Interviewer: The target is a bacterial HIT family protein, and the binder is a nanobody.

Target sequence: MYIWAMASVFTRIINRELPAKIFHETDEVIVIADHRPKDRVHLLIIPKTEYRNFYETPPAVLSMLDETVKVVADKLGIHNHFRIVVNNGYGQEVDHIHYHFLSNRGAEKLVFKSES

Starting nanobody: QVQLQESGGGLVQAGGSLRLSCTTSGRTSSLELLSWFRQAPGEEREFVGAIDLSTGNLYYADSVKGRFTISRDNAKNTFYLQMNSLKTEDTAVYYCAADDDINTPYPSDYKYWGQGTQVTVSS

Predicted starting complex, target first:
């Protein structure tokens, strides 16, 4: 029996197999709105390569996620007013590493990509 | 407050084509996303494809890419799923679903559902 390697919901979004509000995207990373936001700004910063969690993610990829945090903060104009959270197993709902970017400022600068 | 009604299901031979319709009514002005799902007996509901109603962007499950096409007719408040090159594996009840937010990755996140229409593909 093939165990279908169940592509995470994030990988399916990356492949445009599921819809999402995309804030930022590069060849290596995607930033999307959380579907159940916990703050006025709640973005997910996600590497396109599927690593299960923070613990298993190579340091080079973590560094890229950290740089992406700074890009997001700059786009929102809030370099000194945000939190990042990474849940490792406990509190982690999708087995694909992602950072939560949270703030109560900058929501007026949330402009999501249009594909058309 | 939003009603969805599927139609167009039926029996078709493998390799054939079928077009499903989803008619929307009620307070539809807030809708951002219309999606098609399908469910075979004993299986979970599977995403088929979607249209972002504000941009026209289209999304398809990998299993149907190149065979199925979503379109809409705003004048008729109707959205279509054109299914070509049908396979027996496409046999399922097909559901139209809609939501106010395109950021809706799971079936449980959709606010509105149709009743479903049966598609049966015979060999």
């Amino acid at each position: 029996m093939y165990i279908w390697a169940m592509a995470s919901v994030f990988t399916r979004i990356i492949n445009r197999e599921l819809p999402a509000k995309i804030f930022h995207e590069t060849d290596e990373v995607i930033v999307i709105a959380d579907h159940r936001p916990k703050d006025r700004v709640h973005l997910l910063i996600i590497p396109k390569t599927e690593y299960r969690n923070f613990y298993e993610t190579p340091p080079a990829v973590l560094s890229m996620l950290d740089e992406t945090v700074k890009v997001v903060a700059d786009k929102l104009g809030i370099h000194n007013h945000f939190r990042i959270v990474v849940n490792n197993g406990y509190g982690q709902e999708v087995d694909h590493i992602h950072y939560h970017f949270l703030s109560n400022r900058g929501a007026e600068k949330l402009v999501f990509k249009s594909e058309s | 407050q939003v009603q969805l009604q599927e139609s167009g299901g039926g029996l078709v031979q493998a390799g054939g084509s079928l077009r499903l319709s989803c008619t929307t009514s009620g307070r539809t002005s807030s809708l951002e996303l219309l999606s098609w799902f399908r469910q075979a007996p004993g299986e979970e509901r599977e995403f088929v494809g979607a249209i972002d109603l504000s941009t026209g962007n289209l999304y398809y499950a990998d299993s149907v890419k190149g065979r199925f096409t979503i379109s809409r007719d705003n004048a008729k408040n109707t959205f279509y799923l054109q299914m070509n090159s049908l396979k027996t594996e496409d046999t399922a009840v097909y559901y139209c679903a809609a939501d106010d937010d395109i950021n809706t990755p799971y079936p449980s996140d959709y606010k509105y559902w149709g009743q479903g229409t049966q598609v049966t593909v015979s060999s």

Where is the site?

Designer: Numbering each chain sequentially, it covers the target's helix around V9 and I13, the loop from R16 to K21, the stretch from I32 to R36, and the tail from S114 to S116. The structures and outcomes I describe are computed, and none has been measured.

Interviewer: Does Y59H+Y106G make this binder stickier?

Designer: No, it is predicted to be less sticky. In CDR2, Y59 lies against the target's R16, L18 and P19, while Y106 in CDR3 covers target V9. Histidine is smaller and more polar, and glycine has no side chain, so both patches probably lose cover. The mutant has no reliable placement, and the start remains the working design.

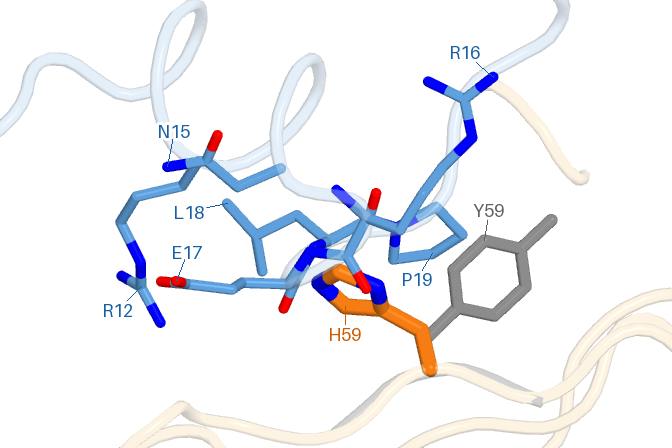
Y59H overlaid on the earlier pose near target R16, L18 and P19, with the old side chain gray, the new orange and the target blue. Dashes in these pictures mark polar contacts in a single prediction; only those that persist from model to model count as bonds in the text.

Interviewer: If the binder carried N57D+D101Q+P105Y, would binding get stronger?

Designer: Yes, it is predicted to get stronger, and all three substitutions are kept. In CDR3, P105 meets only target H35, whereas tyrosine also reaches the nonpolar V9 and I13. In CDR2, D57 hydrogen bonds to the target backbone at E115 as well as S116. Q101 gives up a salt bridge to target K21 and just grazes H35. Elsewhere, binder D109 gains a hydrogen bond to H35, and framework F47 loses touch with target E17. The added burial plausibly helps, but no substitution is isolated.

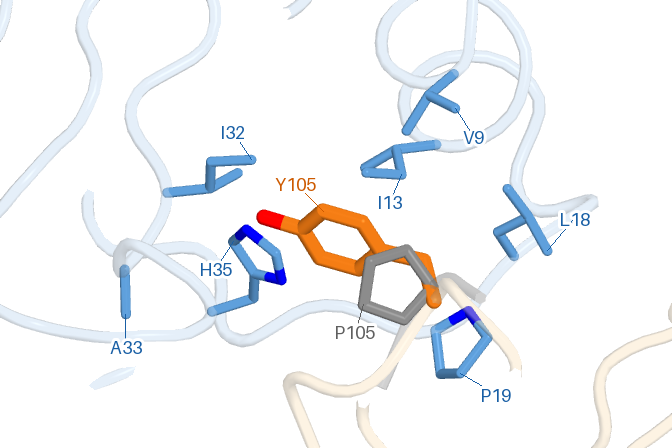
P105Y with target V9, I13 and H35.

Interviewer: Would Y59P+I102L+Y106L strengthen the grip?

Designer: No, the modelled grip weakens greatly, leaving no dependable pose. Two binder rings disappear, one from the target's R16 to P19 loop and one from its V9 and H35. Leucine also reshapes CDR3 position 102, which rests on target P19 and K21. Nonpolar character alone seems insufficient.

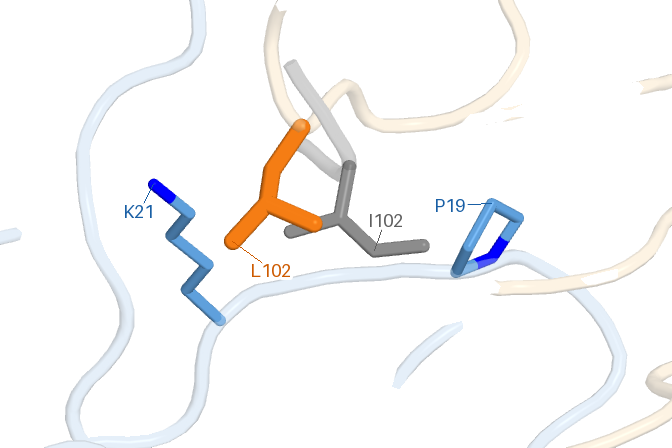
I102L overlaid on the earlier pose, with target P19 and K21.

Interviewer: Assume Y59W is introduced. Is binding predicted to drop?

Designer: No, it's predicted to rise, and W59 joins the working design. Tryptophan meets the same target residues, R16, L18 and P19, and its broader ring probably covers them more fully. Binder Q101 also gains a hydrogen bond to the backbone of target H35.

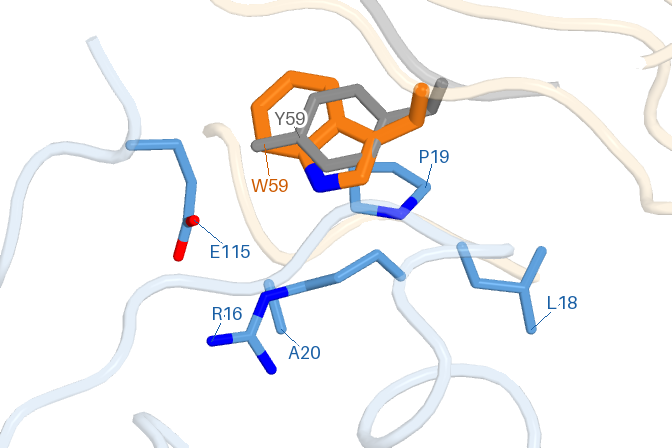
Y59W with target R16, L18 and P19.

Interviewer: Is W59L+I102T a gain or a loss, in your view?

Designer: A large predicted loss, with no credible pose. Leucine lacks the flat face that W59 offers the target loop, and threonine puts a hydroxyl where I102 meets target A20 and K21. Either could spoil the fit.

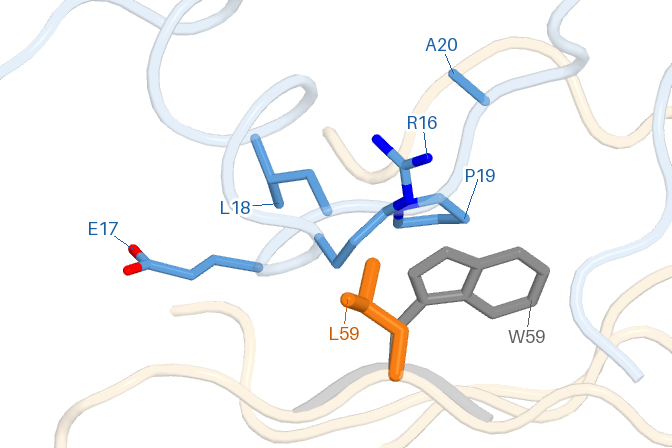
W59L overlaid on the earlier pose, with target R16, L18 and P19.

Interviewer: Does T55A+S108F make it stickier?

Designer: No, it is computed to be far less sticky and cannot be placed reliably. T55 in CDR2 only brushes the target's tail, and S108 in CDR3 its R36. Such light contacts explain little, though phenylalanine may be too bulky there.

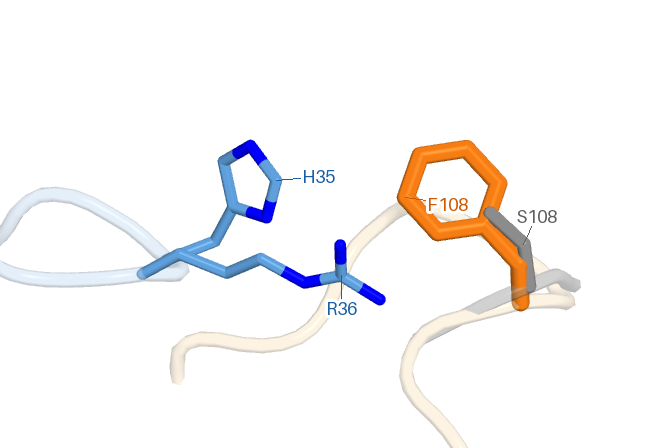
S108F with target H35 and R36.

Interviewer: With W59Y+N103G, would binding get stronger?

Designer: No, it is expected to weaken sharply, and the pose becomes uncertain. N103 in CDR3 hydrogen bonds to the backbone of target K21 and sits against A33 and H35. Glycine removes that side chain and loosens the loop. The earlier Y59 design holds a pose and differs only at 103, which points to N103G.

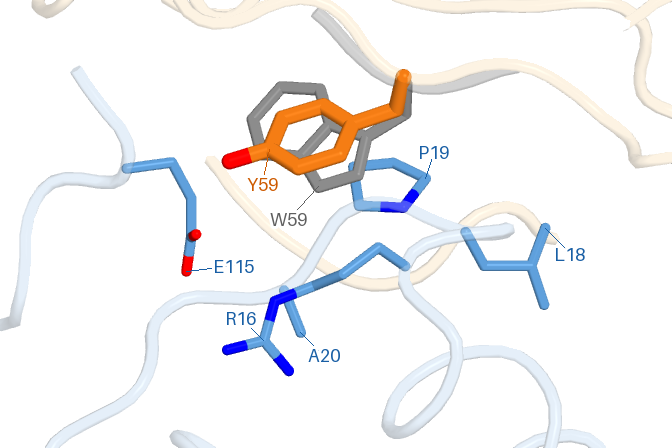
W59Y overlaid on the earlier pose, with target R16, L18 and P19.

Interviewer: Would T55L+T104W tighten the grip?

Designer: No, the predicted grip is much weaker, with no settled pose. Binder T55 skims the target's tail, and T104 in CDR3 skims its P19. Light contact need not mean spare room, and tryptophan may crowd the site, though leucine could contribute.

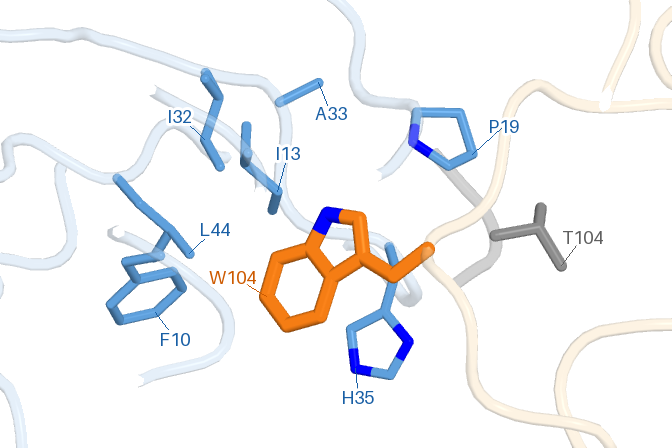
T104W with target I13, P19, I32 and H35.

Interviewer: Assume W59Y+T104V+Y105P goes in. Is binding predicted to drop?

Designer: Yes, it's predicted to drop steeply. The mutant shrinks the ring at 59 and removes the one spanning target V9, I13, L18 and H35. The starting binder holds a pose with Y59 and P105 while this mutant doesn't, so V104 may share the blame.

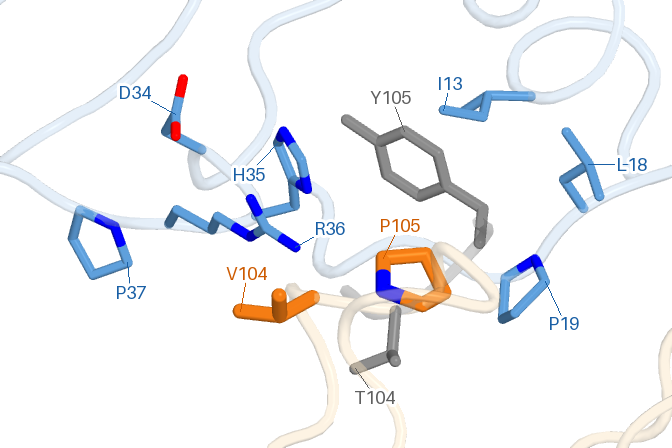
T104V+Y105P overlaid on the earlier pose, with target I13, L18, P19 and H35.

Interviewer: Is D57K+I102F+T104Q a gain or a loss?

Designer: A large loss, as modelled. K57 still touches target E115 but forms no salt bridge, and D57's hydrogen bonds to the tail vanish. Aspartate can accept bonds from backbone amides, which lysine cannot. F102 adds target P19 to its contacts, and Q104 stays peripheral. Binder L33, W59 and Q101 lose their respective contacts with target P19, R16 and H35, suggesting a shifted fit.

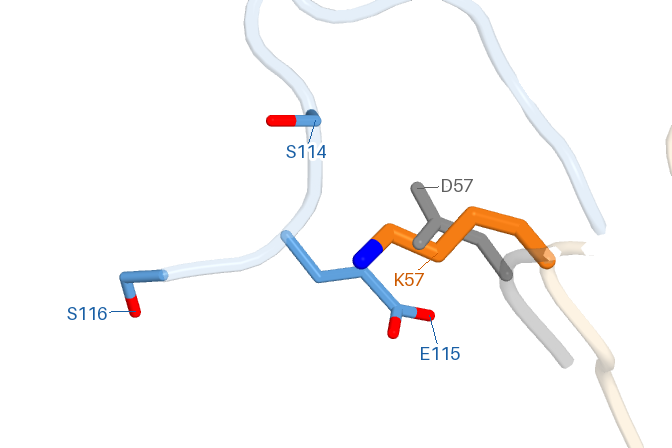
D57K with target S114, E115 and S116.

Interviewer: Does W59Y+Q101D+Y105V make it stickier?

Designer: No, far less sticky by prediction, with no trustworthy pose. Y59 and D101 restore starting residues, replacing the broad ring and the glutamine bonded to target H35. Valine is new, and probably too short to span the target's helix and H35 as Y105 does.

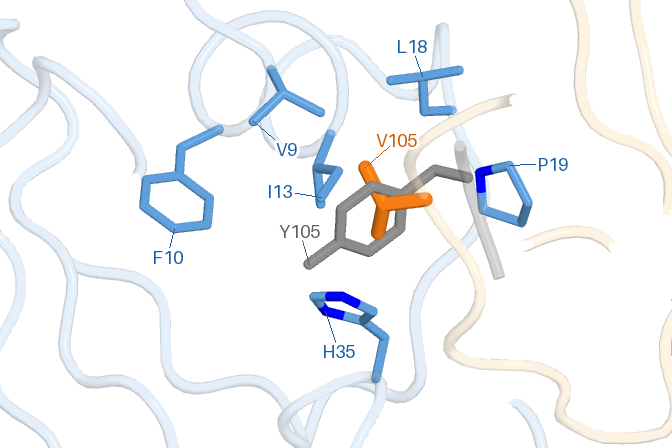
Y105V with target V9, I13, L18 and H35.

Interviewer: If it carried L53V+T104S, would binding get stronger?

Designer: Yes, predicted binding gets stronger, and both enter the working design. CDR2 position 53 has no steady target contact with either residue, and S104 grazes target P19 just as threonine does. The contacts don't explain this gain.

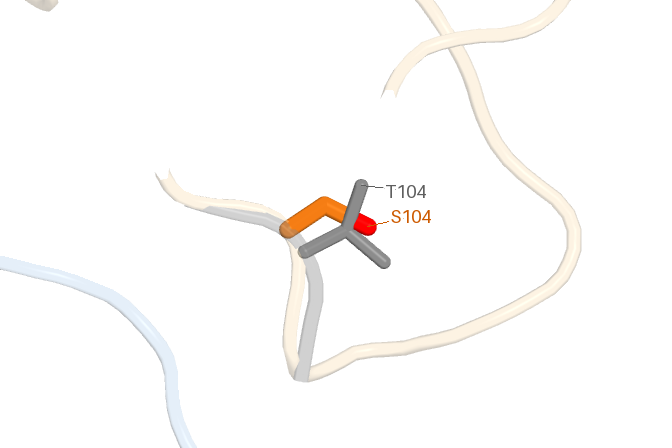
T104S, with no target residue near enough to draw.

Interviewer: Would W59V strengthen the grip?

Designer: No, it greatly weakens the modelled grip. This substitution alone leaves the binder without a reliable pose. A short, branched side chain presumably cannot cover target R16, L18 and P19 as tryptophan or tyrosine can.

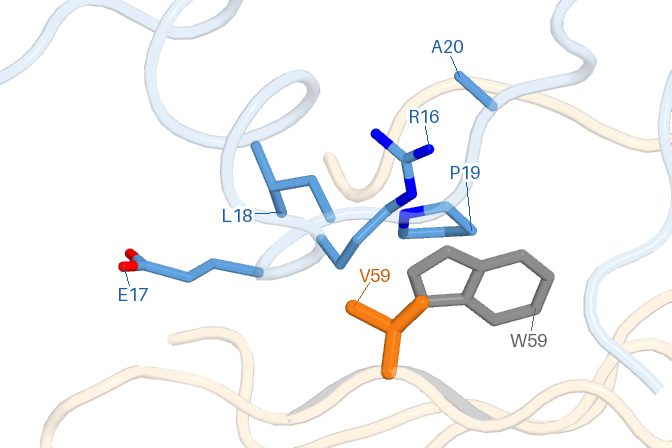
W59V overlaid on the earlier pose, with target R16, L18 and P19.

Interviewer: Assume W59T+N103F+D109N is introduced. Does predicted binding drop?

Designer: Yes, it's predicted to drop a long way, and no clear pose emerges. Besides losing W59's ring, the binder gives up the amide that bonds to the backbone of target K21 and A33. In CDR3, N109 also lacks the charge for D109's salt bridge with target R36. These effects cannot be separated.

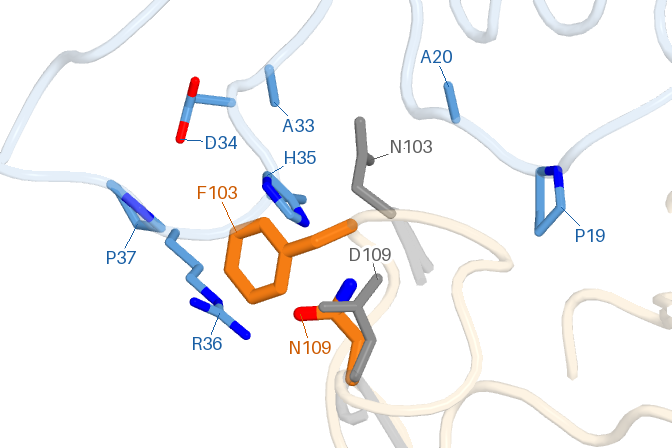
N103F+D109N overlaid on the earlier pose, with target A33, H35 and R36.

Interviewer: And W59S+N103F, a gain or a loss?

Designer: A large predicted loss, with uncertain placement even though D109 stays. Serine offers the target loop little surface, and phenylalanine cannot make N103's hydrogen bonds, so both probably hurt.

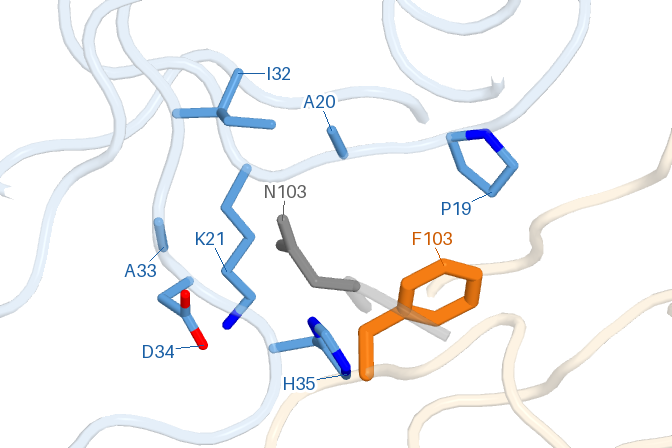
N103F with target A20, K21, A33 and H35.

Interviewer: Does D57N+W59Y+S104V make it stickier?

Designer: No, it is expected to be much less sticky, with no convincing pose. It removes the charge beside the target's tail, narrows the ring on its loop and loses a hydroxyl near its P19. N57 and Y59 both make contacts in the starting binder, so valine is again a suspect, though never tried alone.

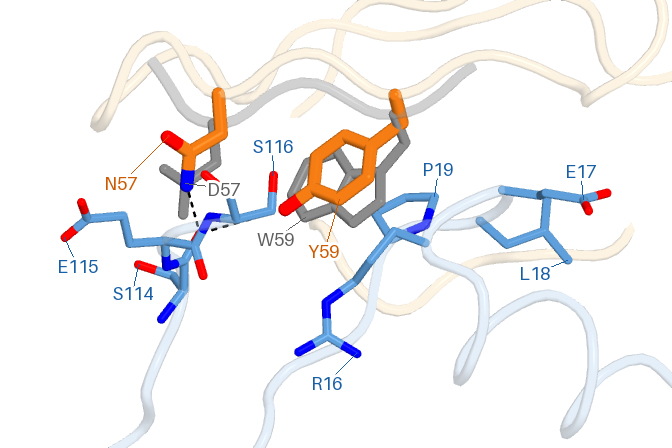
D57N+W59Y with target R16, L18, P19, E115 and S116.

Interviewer: If it carried I102M+Y105V, would binding get stronger?

Designer: No, computed binding weakens severely, and the pose is unresolved. Flexible methionine replaces the isoleucine against target P19, A20 and K21, while valine removes the ring against V9, I13, L18 and H35. Every mutant that replaces Y105 fares badly, although each has other substitutions too.

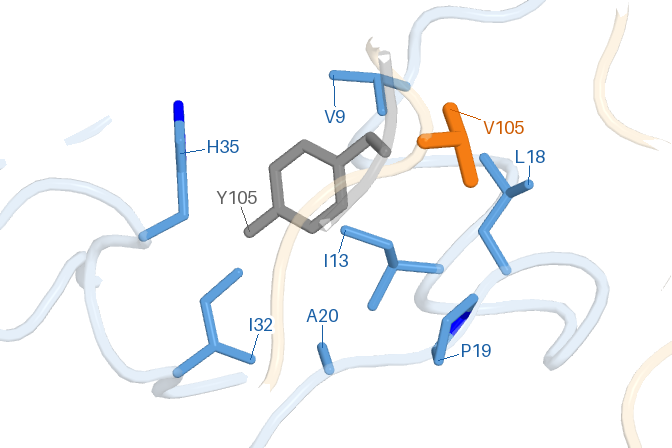
Y105V with target V9, I13, L18 and H35.

Interviewer: Which design is best overall?

Designer: The one carrying L53V+N57D+Y59W+D101Q+T104S+P105Y. It is predicted to bind far better than the start, with moderate confidence in its interface.

Final sequence: QVQLQESGGGLVQAGGSLRLSCTTSGRTSSLELLSWFRQAPGEEREFVGAIDVSTGDLWYADSVKGRFTISRDNAKNTFYLQMNSLKTEDTAVYYCAADDQINSYYPSDYKYWGQGTQVTVSS

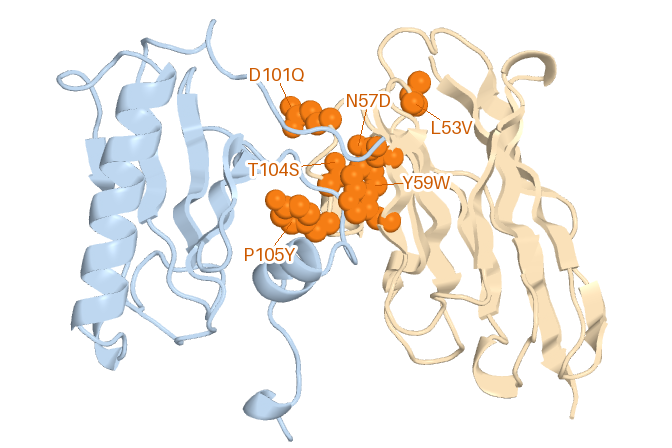
The final complex, with the target pale blue, the binder pale orange and the substituted side chains as orange spheres.

Interviewer: What does this target want from a binder?

Designer: The predictions favor broad aromatic side chains, most clearly tryptophan at 59 against target R16, L18 and P19. They also favor tyrosines at 105 and 106 over target V9 and H35, and isoleucine at 102 along its P19 to K21, with binder L33 and F47 adding cover at P19.

Around these, they favor D57 bonding to the backbone of the target's tail, N103 to its backbone at K21 and A33, and D109 pairing with its R36. They argue against small or aliphatic residues at 59 and glycine at 103. More tentatively, since the substitutions come in groups, they disfavor lysine at 57, phenylalanine at 103 or 108, valine or anything bulkier at 104, and losing either ring at 105 or 106.